# Shaping a minibinder for a bacterial immunity protein

The target is immunity protein 10 of a polymorphic toxin system from Gammaproteobacteria, possibly a single domain of it.

Target sequence: MKEYSAYLTFNDLEATDVEKIKRLAEEYSVQADIGSNYLEFDYVGRDTSRNVVKFFYCLSKVVVDAAGEVACEIVNDDGDNEFEFYSIRNGLLICQVGKIIREAGRVVEF

Starting binder, 80 residues: MFSRGDRLDRYRVRALYLFEDRGRPAARVGEAIIAAPSDASRHEVRLIARAAVREEARRLEERYGSGVHAIILSLRRLPQ

A model of the two together, with the target as the first chain:
Amino acid sequence: MKEYSAYLTFNDLEATDVEKIKRLAEEYSVQADIGSNYLEFDYVGRDTSRNVVKFFYCLSKVVVDAAGEVACEIVNDDGDNEFEFYSIRNGLLICQVGKIIREAGRVVEF
Amino acid sequence: MFSRGDRLDRYRVRALYLFEDRGRPAARVGEAIIAAPSDASRHEVRLIARAAVREEARRLEERYGSGVHAIILSLRRLPQ
């Protein structure tokens, strides 16, 4: 189960580029609020096909650079939660992975 | 200011704050409750959320003497 949250801003786009991004969102079934200089997205689901990530990859080829990050919290049933953070820079989608690291256990004594 | 916005909705904002504590990497998950006009767009609500998160980041910067990078993890409307 994944929870995505994103608010990205970028240089103003021409209307044709805004329409291109809207068509990409439809292609990948991503429901996003898209303006000429921003994109906002929230989603909870499994995203087994990785359509959310694929959409942001395609977005990186249109907007080239964006401020902000796409946060993805990965909820595991029988493990610690993991995080992925996506940013767009120089036409690339860059992912940074976050994990909870637990230090060695200690015996509790009184 | 806007008469249509007499009613307010409440939202829970969760954010991750990344900084240094005496030279060591540190992280905090924090929550804030914000209010926005009931007719506010999602975009407007997120701008209010970002302002609240930046304010908490400033408090952490003062406390730890370190720049703070903040990332919103979730923004959810609360039931009335």

The site lies mostly on the target's β-strands, mixing aromatic residues (Tyr7, Tyr38, Phe85) with acidic ones (Glu40, Asp42 and, in a loop, Glu69). Nobody has measured binding here; every structure and outcome is a computed prediction.

Each step alters the reference, meaning the best design so far, initially the starting binder. All substitutions are in the binder.

## Step 1: Alanine in place of Leu16, tryptophan in place of Arg76

Problem: Should we expect these substitutions to boost binding?

Solution: No, expect a decline. Leu16, on strand 1, rests against target Phe85, and Arg76, on strand 3, forms a salt bridge with target Glu3. Alanine shortens one side chain and tryptophan removes the other's charge. Either could matter, and the variant cannot be placed reliably on the target.

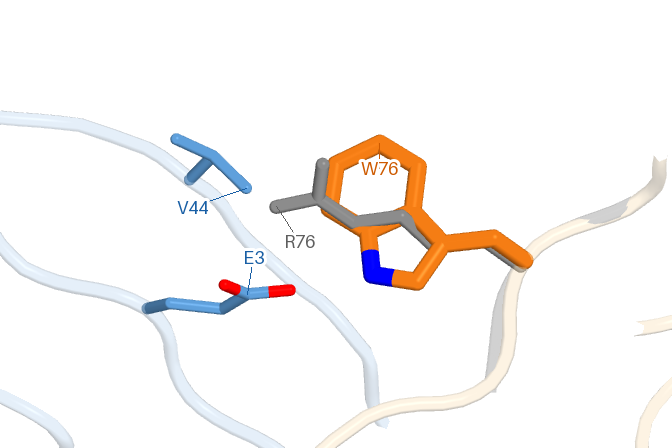
Tryptophan (orange) in place of Arg76 (gray), overlaid on the reference pose near target Glu3 and Val44 (blue). The close-ups each come from a single predicted structure, whose polar contacts are dashed; a bond that most other predictions lack is treated as absent in the text.

## Step 2: Glutamate in place of His69

Problem: True or false: this substitution would cost some binding.

Solution: True, a loss is predicted. Binder His69, on strand 3, hydrogen-bonds to target Glu69. Facing one carboxylate with another plausibly causes repulsion, though no dependable pose emerges to show it.

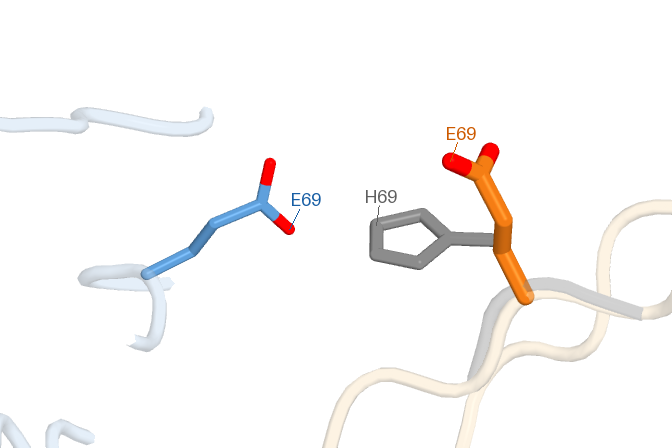
Glutamate in place of His69, overlaid on the reference pose beside target Glu69.

## Step 3: Proline in place of Leu16, tyrosine in place of Arg76

Problem: In predicted binding, is this variant an improvement or a regression?

Solution: A regression. The contacts with target Phe85 and Glu3 are again at stake, and the new pose is uncertain. Proline lacks the backbone NH used in strand pairing, while tyrosine cannot form a salt bridge; their effects cannot be separated here.

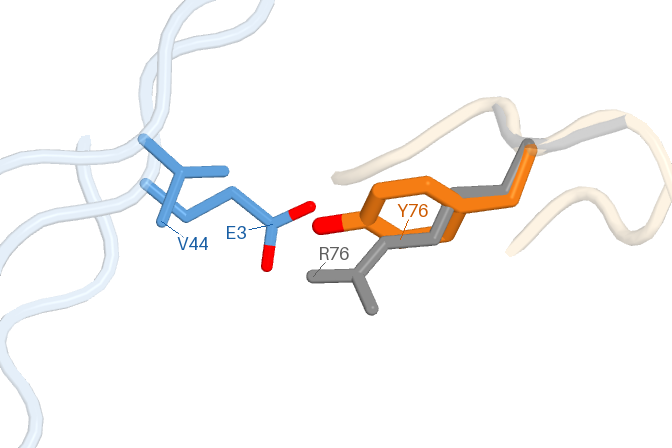
Tyrosine in place of Arg76, overlaid on the reference pose near target Glu3 and Val44.

## Step 4: Phenylalanine in place of Leu16, tyrosine in place of Arg46

Problem: Should we expect these aromatic rings to strengthen binding?

Solution: No, expect it to weaken. Arg46, on helix 1, forms salt bridges with target Glu40 and Asp42, hydrogen-bonds to Ser5 and lies against Tyr7. A rigid ring may fit poorly there or beside target Phe85, but the variant's placement is too doubtful to tell.

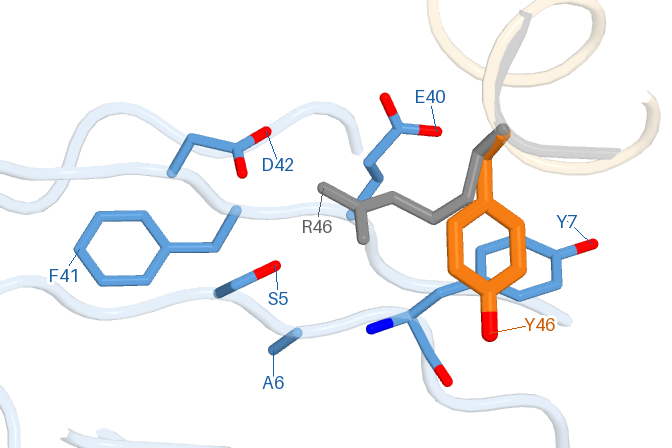
Tyrosine in place of Arg46, overlaid on the reference pose near target Ser5, Tyr7, Glu40 and Asp42.

## Step 5: Aspartate in place of His43, tyrosine in place of Arg46

Problem: True or false: this pair would cost some binding.

Solution: True, modelled binding drops. His43, on helix 1, touches target Tyr7 and Tyr38 and makes a backbone hydrogen bond to Glu40. No clear pose results. Aspartate may be unwelcome beside the target's acids, although tyrosine could also be responsible.

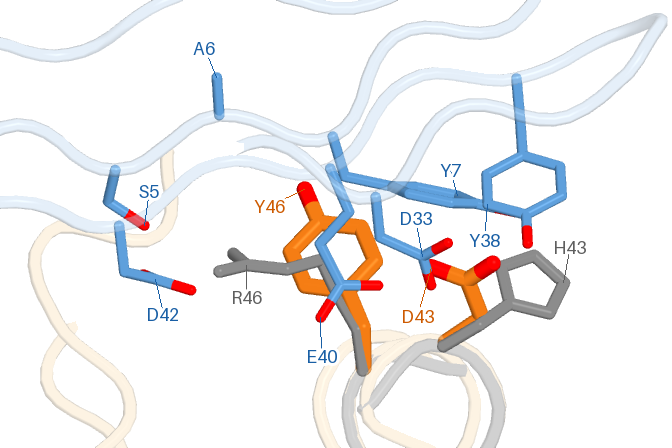
Aspartate in place of His43 and tyrosine in place of Arg46, overlaid on the reference pose near target Tyr7, Tyr38, Glu40 and Asp42.

## Step 6: Serine in place of His69

Problem: Is the serine variant an improvement or a regression from the reference?

Solution: A predicted regression. Serine can hydrogen-bond, but may be too short to reach target Glu69 as histidine does. Its own contacts remain unresolved.

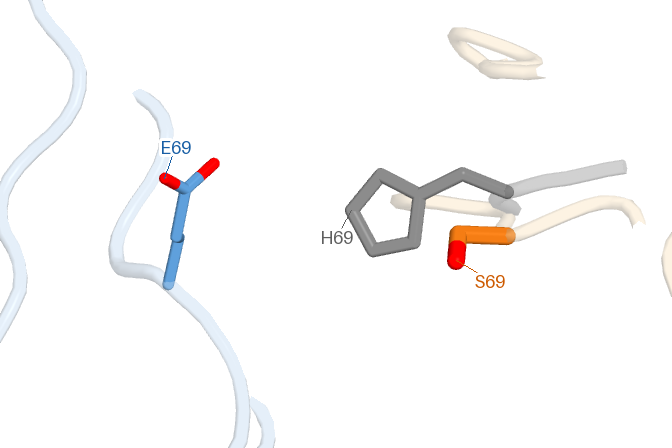
Serine in place of His69, with target Glu69.

## Step 7: Glycine in place of His43, asparagine in place of His69

Problem: Should we expect these substitutions to improve binding?

Solution: No, a decline is predicted. Glycine removes the ring that meets target Tyr7 and Tyr38 and may loosen the helix, while asparagine may miss target Glu69. Without a trustworthy pose, both remain conjectures.

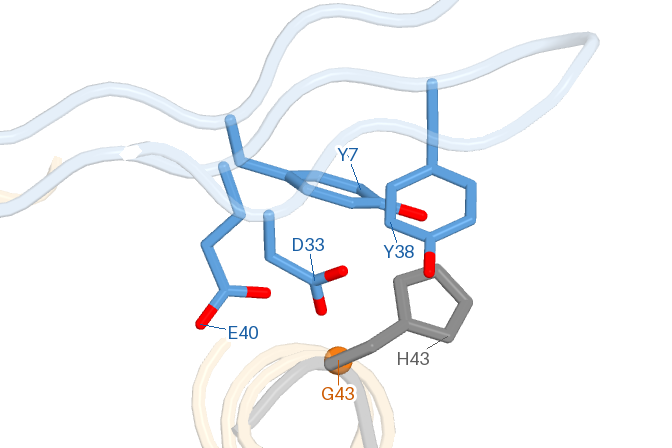
Glycine in place of His43, overlaid on the reference pose near target Tyr7, Tyr38 and Glu40.

## Step 8: Lysine in place of both His43 and Arg76

Problem: True or false: these lysines would weaken binding.

Solution: True, computed binding falls, and the pose is unsettled. Lysine keeps a positive charge for target Glu3, but copies neither arginine's hydrogen-bonding geometry nor histidine's flat face against the target's tyrosines. Shape may matter at either position.

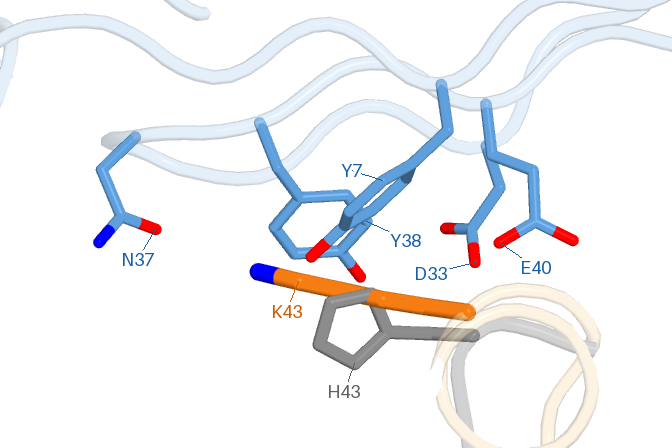
Lysine in place of His43, overlaid on the reference pose near target Tyr7, Tyr38 and Glu40.

## Step 9: Proline in place of Ile72

Problem: In predicted binding, is this an improvement or a regression?

Solution: A regression. Ile72 only grazes target Ser5 and Ala71, so its contacts explain little. Proline may distort strand 3, and the variant finds no convincing placement.

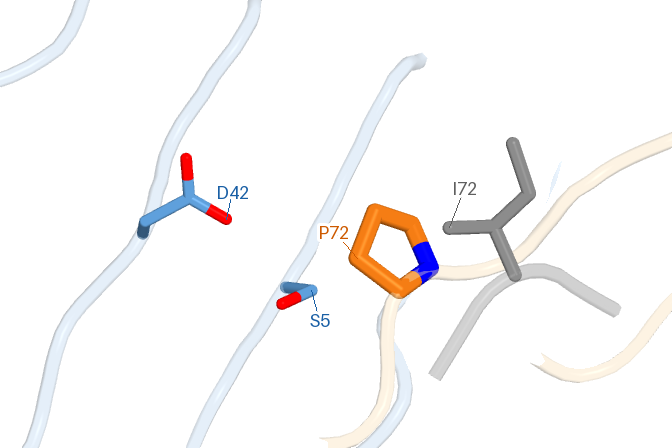
Proline in place of Ile72, with target Ser5 and Asp42.

## Step 10: Glutamate in place of Leu47

Problem: Should we expect glutamate here to boost binding?

Solution: No, expect about the same. Leu47, on helix 1, leans on target Tyr7, a contact that may be dispensable. The variant's pose is unreliable, however, so that reading is tentative. The substitution is not kept.

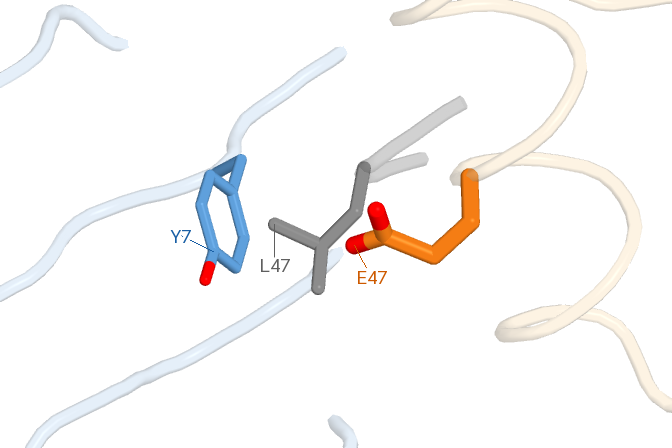
Glutamate in place of Leu47, with target Tyr7.

## Step 11: Phenylalanine in place of Leu73

Problem: True or false: this substitution would sacrifice some binding.

Solution: True, a loss is expected. Leu73, on strand 3, sits against target Phe83. A larger ring may crowd this spot, though its contacts cannot be assigned. The starting binder is still the reference.

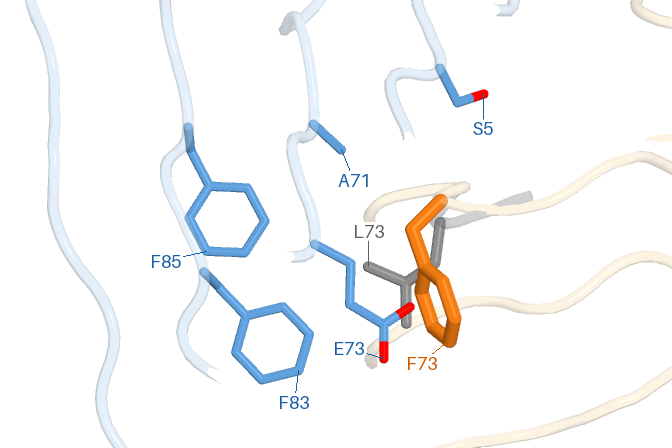
Phenylalanine in place of Leu73, overlaid on the reference pose near target Phe83 and Phe85.

## Step 12: Arginine in place of His69

Problem: In predicted binding, is the arginine variant an improvement or a regression?

Solution: An improvement. The hydrogen bond to target Glu69 becomes a salt bridge. Arginine offers long reach with positive charge, a combination that glutamate, serine and asparagine lack, which probably explains the gain. This variant becomes the reference.

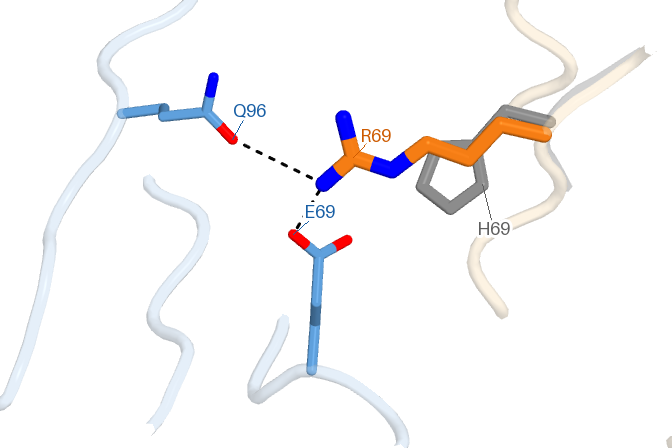
Arginine in place of His69, with target Glu69 and Gln96.

## Step 13: Leucine in place of Arg46, histidine in place of Arg50

Problem: Should we expect these helix 1 substitutions to boost binding?

Solution: Yes, a large boost is predicted. Position 46 gives up its salt bridges and hydrogen bond, and leucine nestles among target Tyr7, Thr9, Tyr38 and Glu40. Where Arg50 lies against target Tyr7, His50 hydrogen-bonds to that residue's backbone.

The binder also shifts. Its Leu18 now meets target Phe85, its Arg24 forms a salt bridge with target Glu103, and its Arg42 touches target Tyr38. It loses the salt bridges from Arg14 to target Glu73 and from Arg42 to target Asp42, plus a hydrogen bond from His43 to target Tyr7.

Covering the tyrosines with a compact nonpolar group may outweigh the lost salt bridges, but neither substitution can be credited alone. Both enter the reference, joining Arg69.

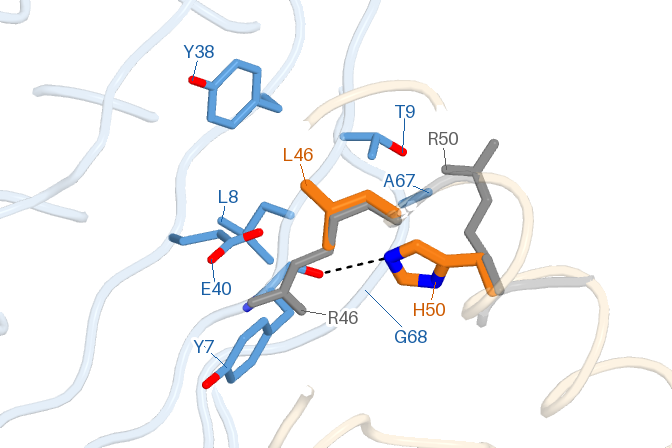
Leucine in place of Arg46 and histidine in place of Arg50, with the old binder overlaid on the new pose near target Tyr7, Thr9, Tyr38 and Glu40.

## Step 14: Lysine in place of Arg42, methionine in place of Leu47

Problem: True or false: these helix 1 substitutions would cost some binding.

Solution: False; predicted binding is retained. Lysine preserves arginine's contacts with target Tyr38 and Glu40 and adds a salt bridge to Asp33. Methionine settles against target Thr9, which leucine only brushes. The added contacts bring no clear gain, so the reference stands.

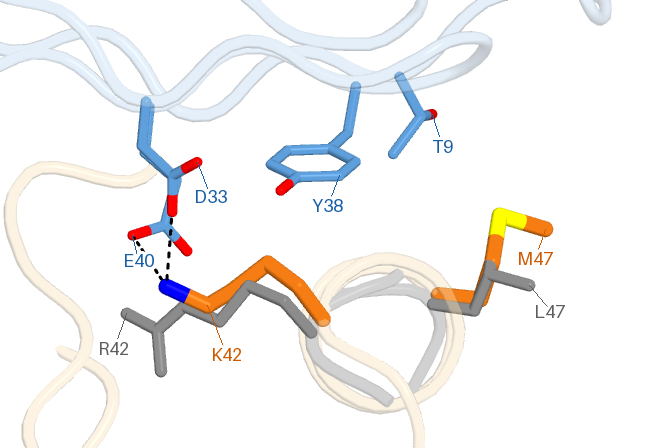
Lysine in place of Arg42 and methionine in place of Leu47, with target Thr9, Asp33, Tyr38 and Glu40.

## Step 15: Glutamate in place of Leu73

Problem: In predicted binding, is this variant an improvement or a regression?

Solution: A regression. In the shifted pose, Leu73 makes a backbone hydrogen bond to target Ser5. Glutamate loses it and only skims target Ser5, Tyr7 and Asp42. Its charge may nudge the strand away from this acidic surface.

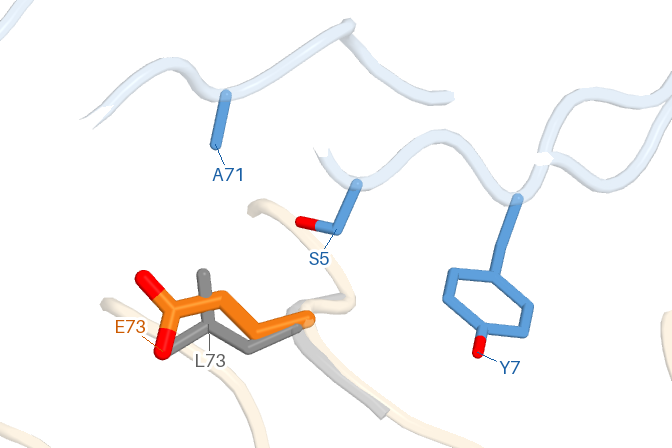
Glutamate in place of Leu73, with target Ser5, Tyr7 and Ala71.

## Step 16: Valine in place of Ile48, lysine in place of Leu75

Problem: Should we expect this pair to strengthen binding?

Solution: No, expect a steep decline. Leu75, on strand 3, presses against target Tyr7, whereas Ile48, on helix 1, has no lasting target contact. Lysine may spoil that nonpolar contact, or valine may disturb the binder's fold. The variant yields no credible pose to distinguish them.

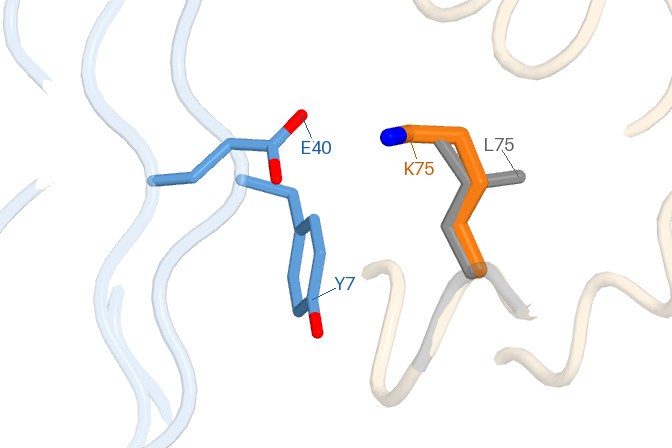
Lysine in place of Leu75, overlaid on the reference pose near target Tyr7 and Glu40.

## What this target wants

The best design comes from step 13, carrying Leu46, His50 and Arg69. Its interface is modelled with confidence, and its predicted binding is far better than the starting binder's.

Final sequence: MFSRGDRLDRYRVRALYLFEDRGRPAARVGEAIIAAPSDASRHEVLLIAHAAVREEARRLEERYGSGVRAIILSLRRLPQ

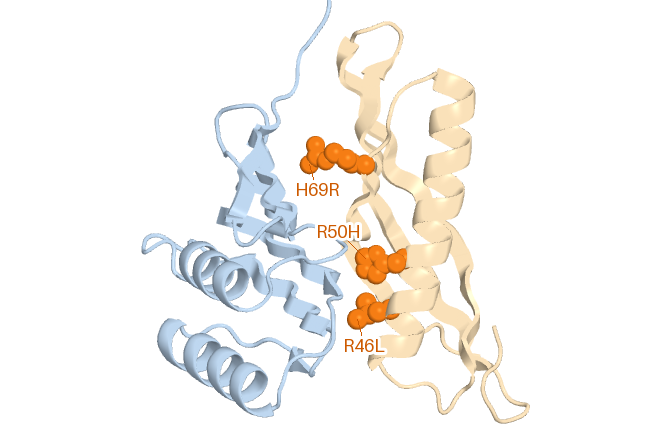
The final complex, with the target pale blue, the binder pale orange and the changed side chains as orange spheres.

On the binder's helix 1, the predictions favor nonpolar Leu46 between the target's tyrosines, together with His50 bonding to the backbone of target Tyr7. Nearby, binder His43 lays its ring against target Thr9 and Tyr38 and hydrogen-bonds to Asn37.

On the binder's strands, they favor aliphatic side chains: Leu16, Leu18 and Ile71 against target Phe85, Ile72 and Leu75 against target Tyr7, and Leu73 with its backbone bond to target Ser5. Long, positive side chains suit the target's acids: Arg24 for target Glu103, Arg42 for target Glu40, and Arg69 for target Glu69, with a further hydrogen bond to Gln96.

The predictions disfavor short or acidic residues at binder position 69, proline at 72, and phenylalanine or glutamate at 73. Tyrosine at 46, lysine at 75 and the replacements tried at 16, 43 and 76 also look unpromising, though that evidence comes only from paired substitutions.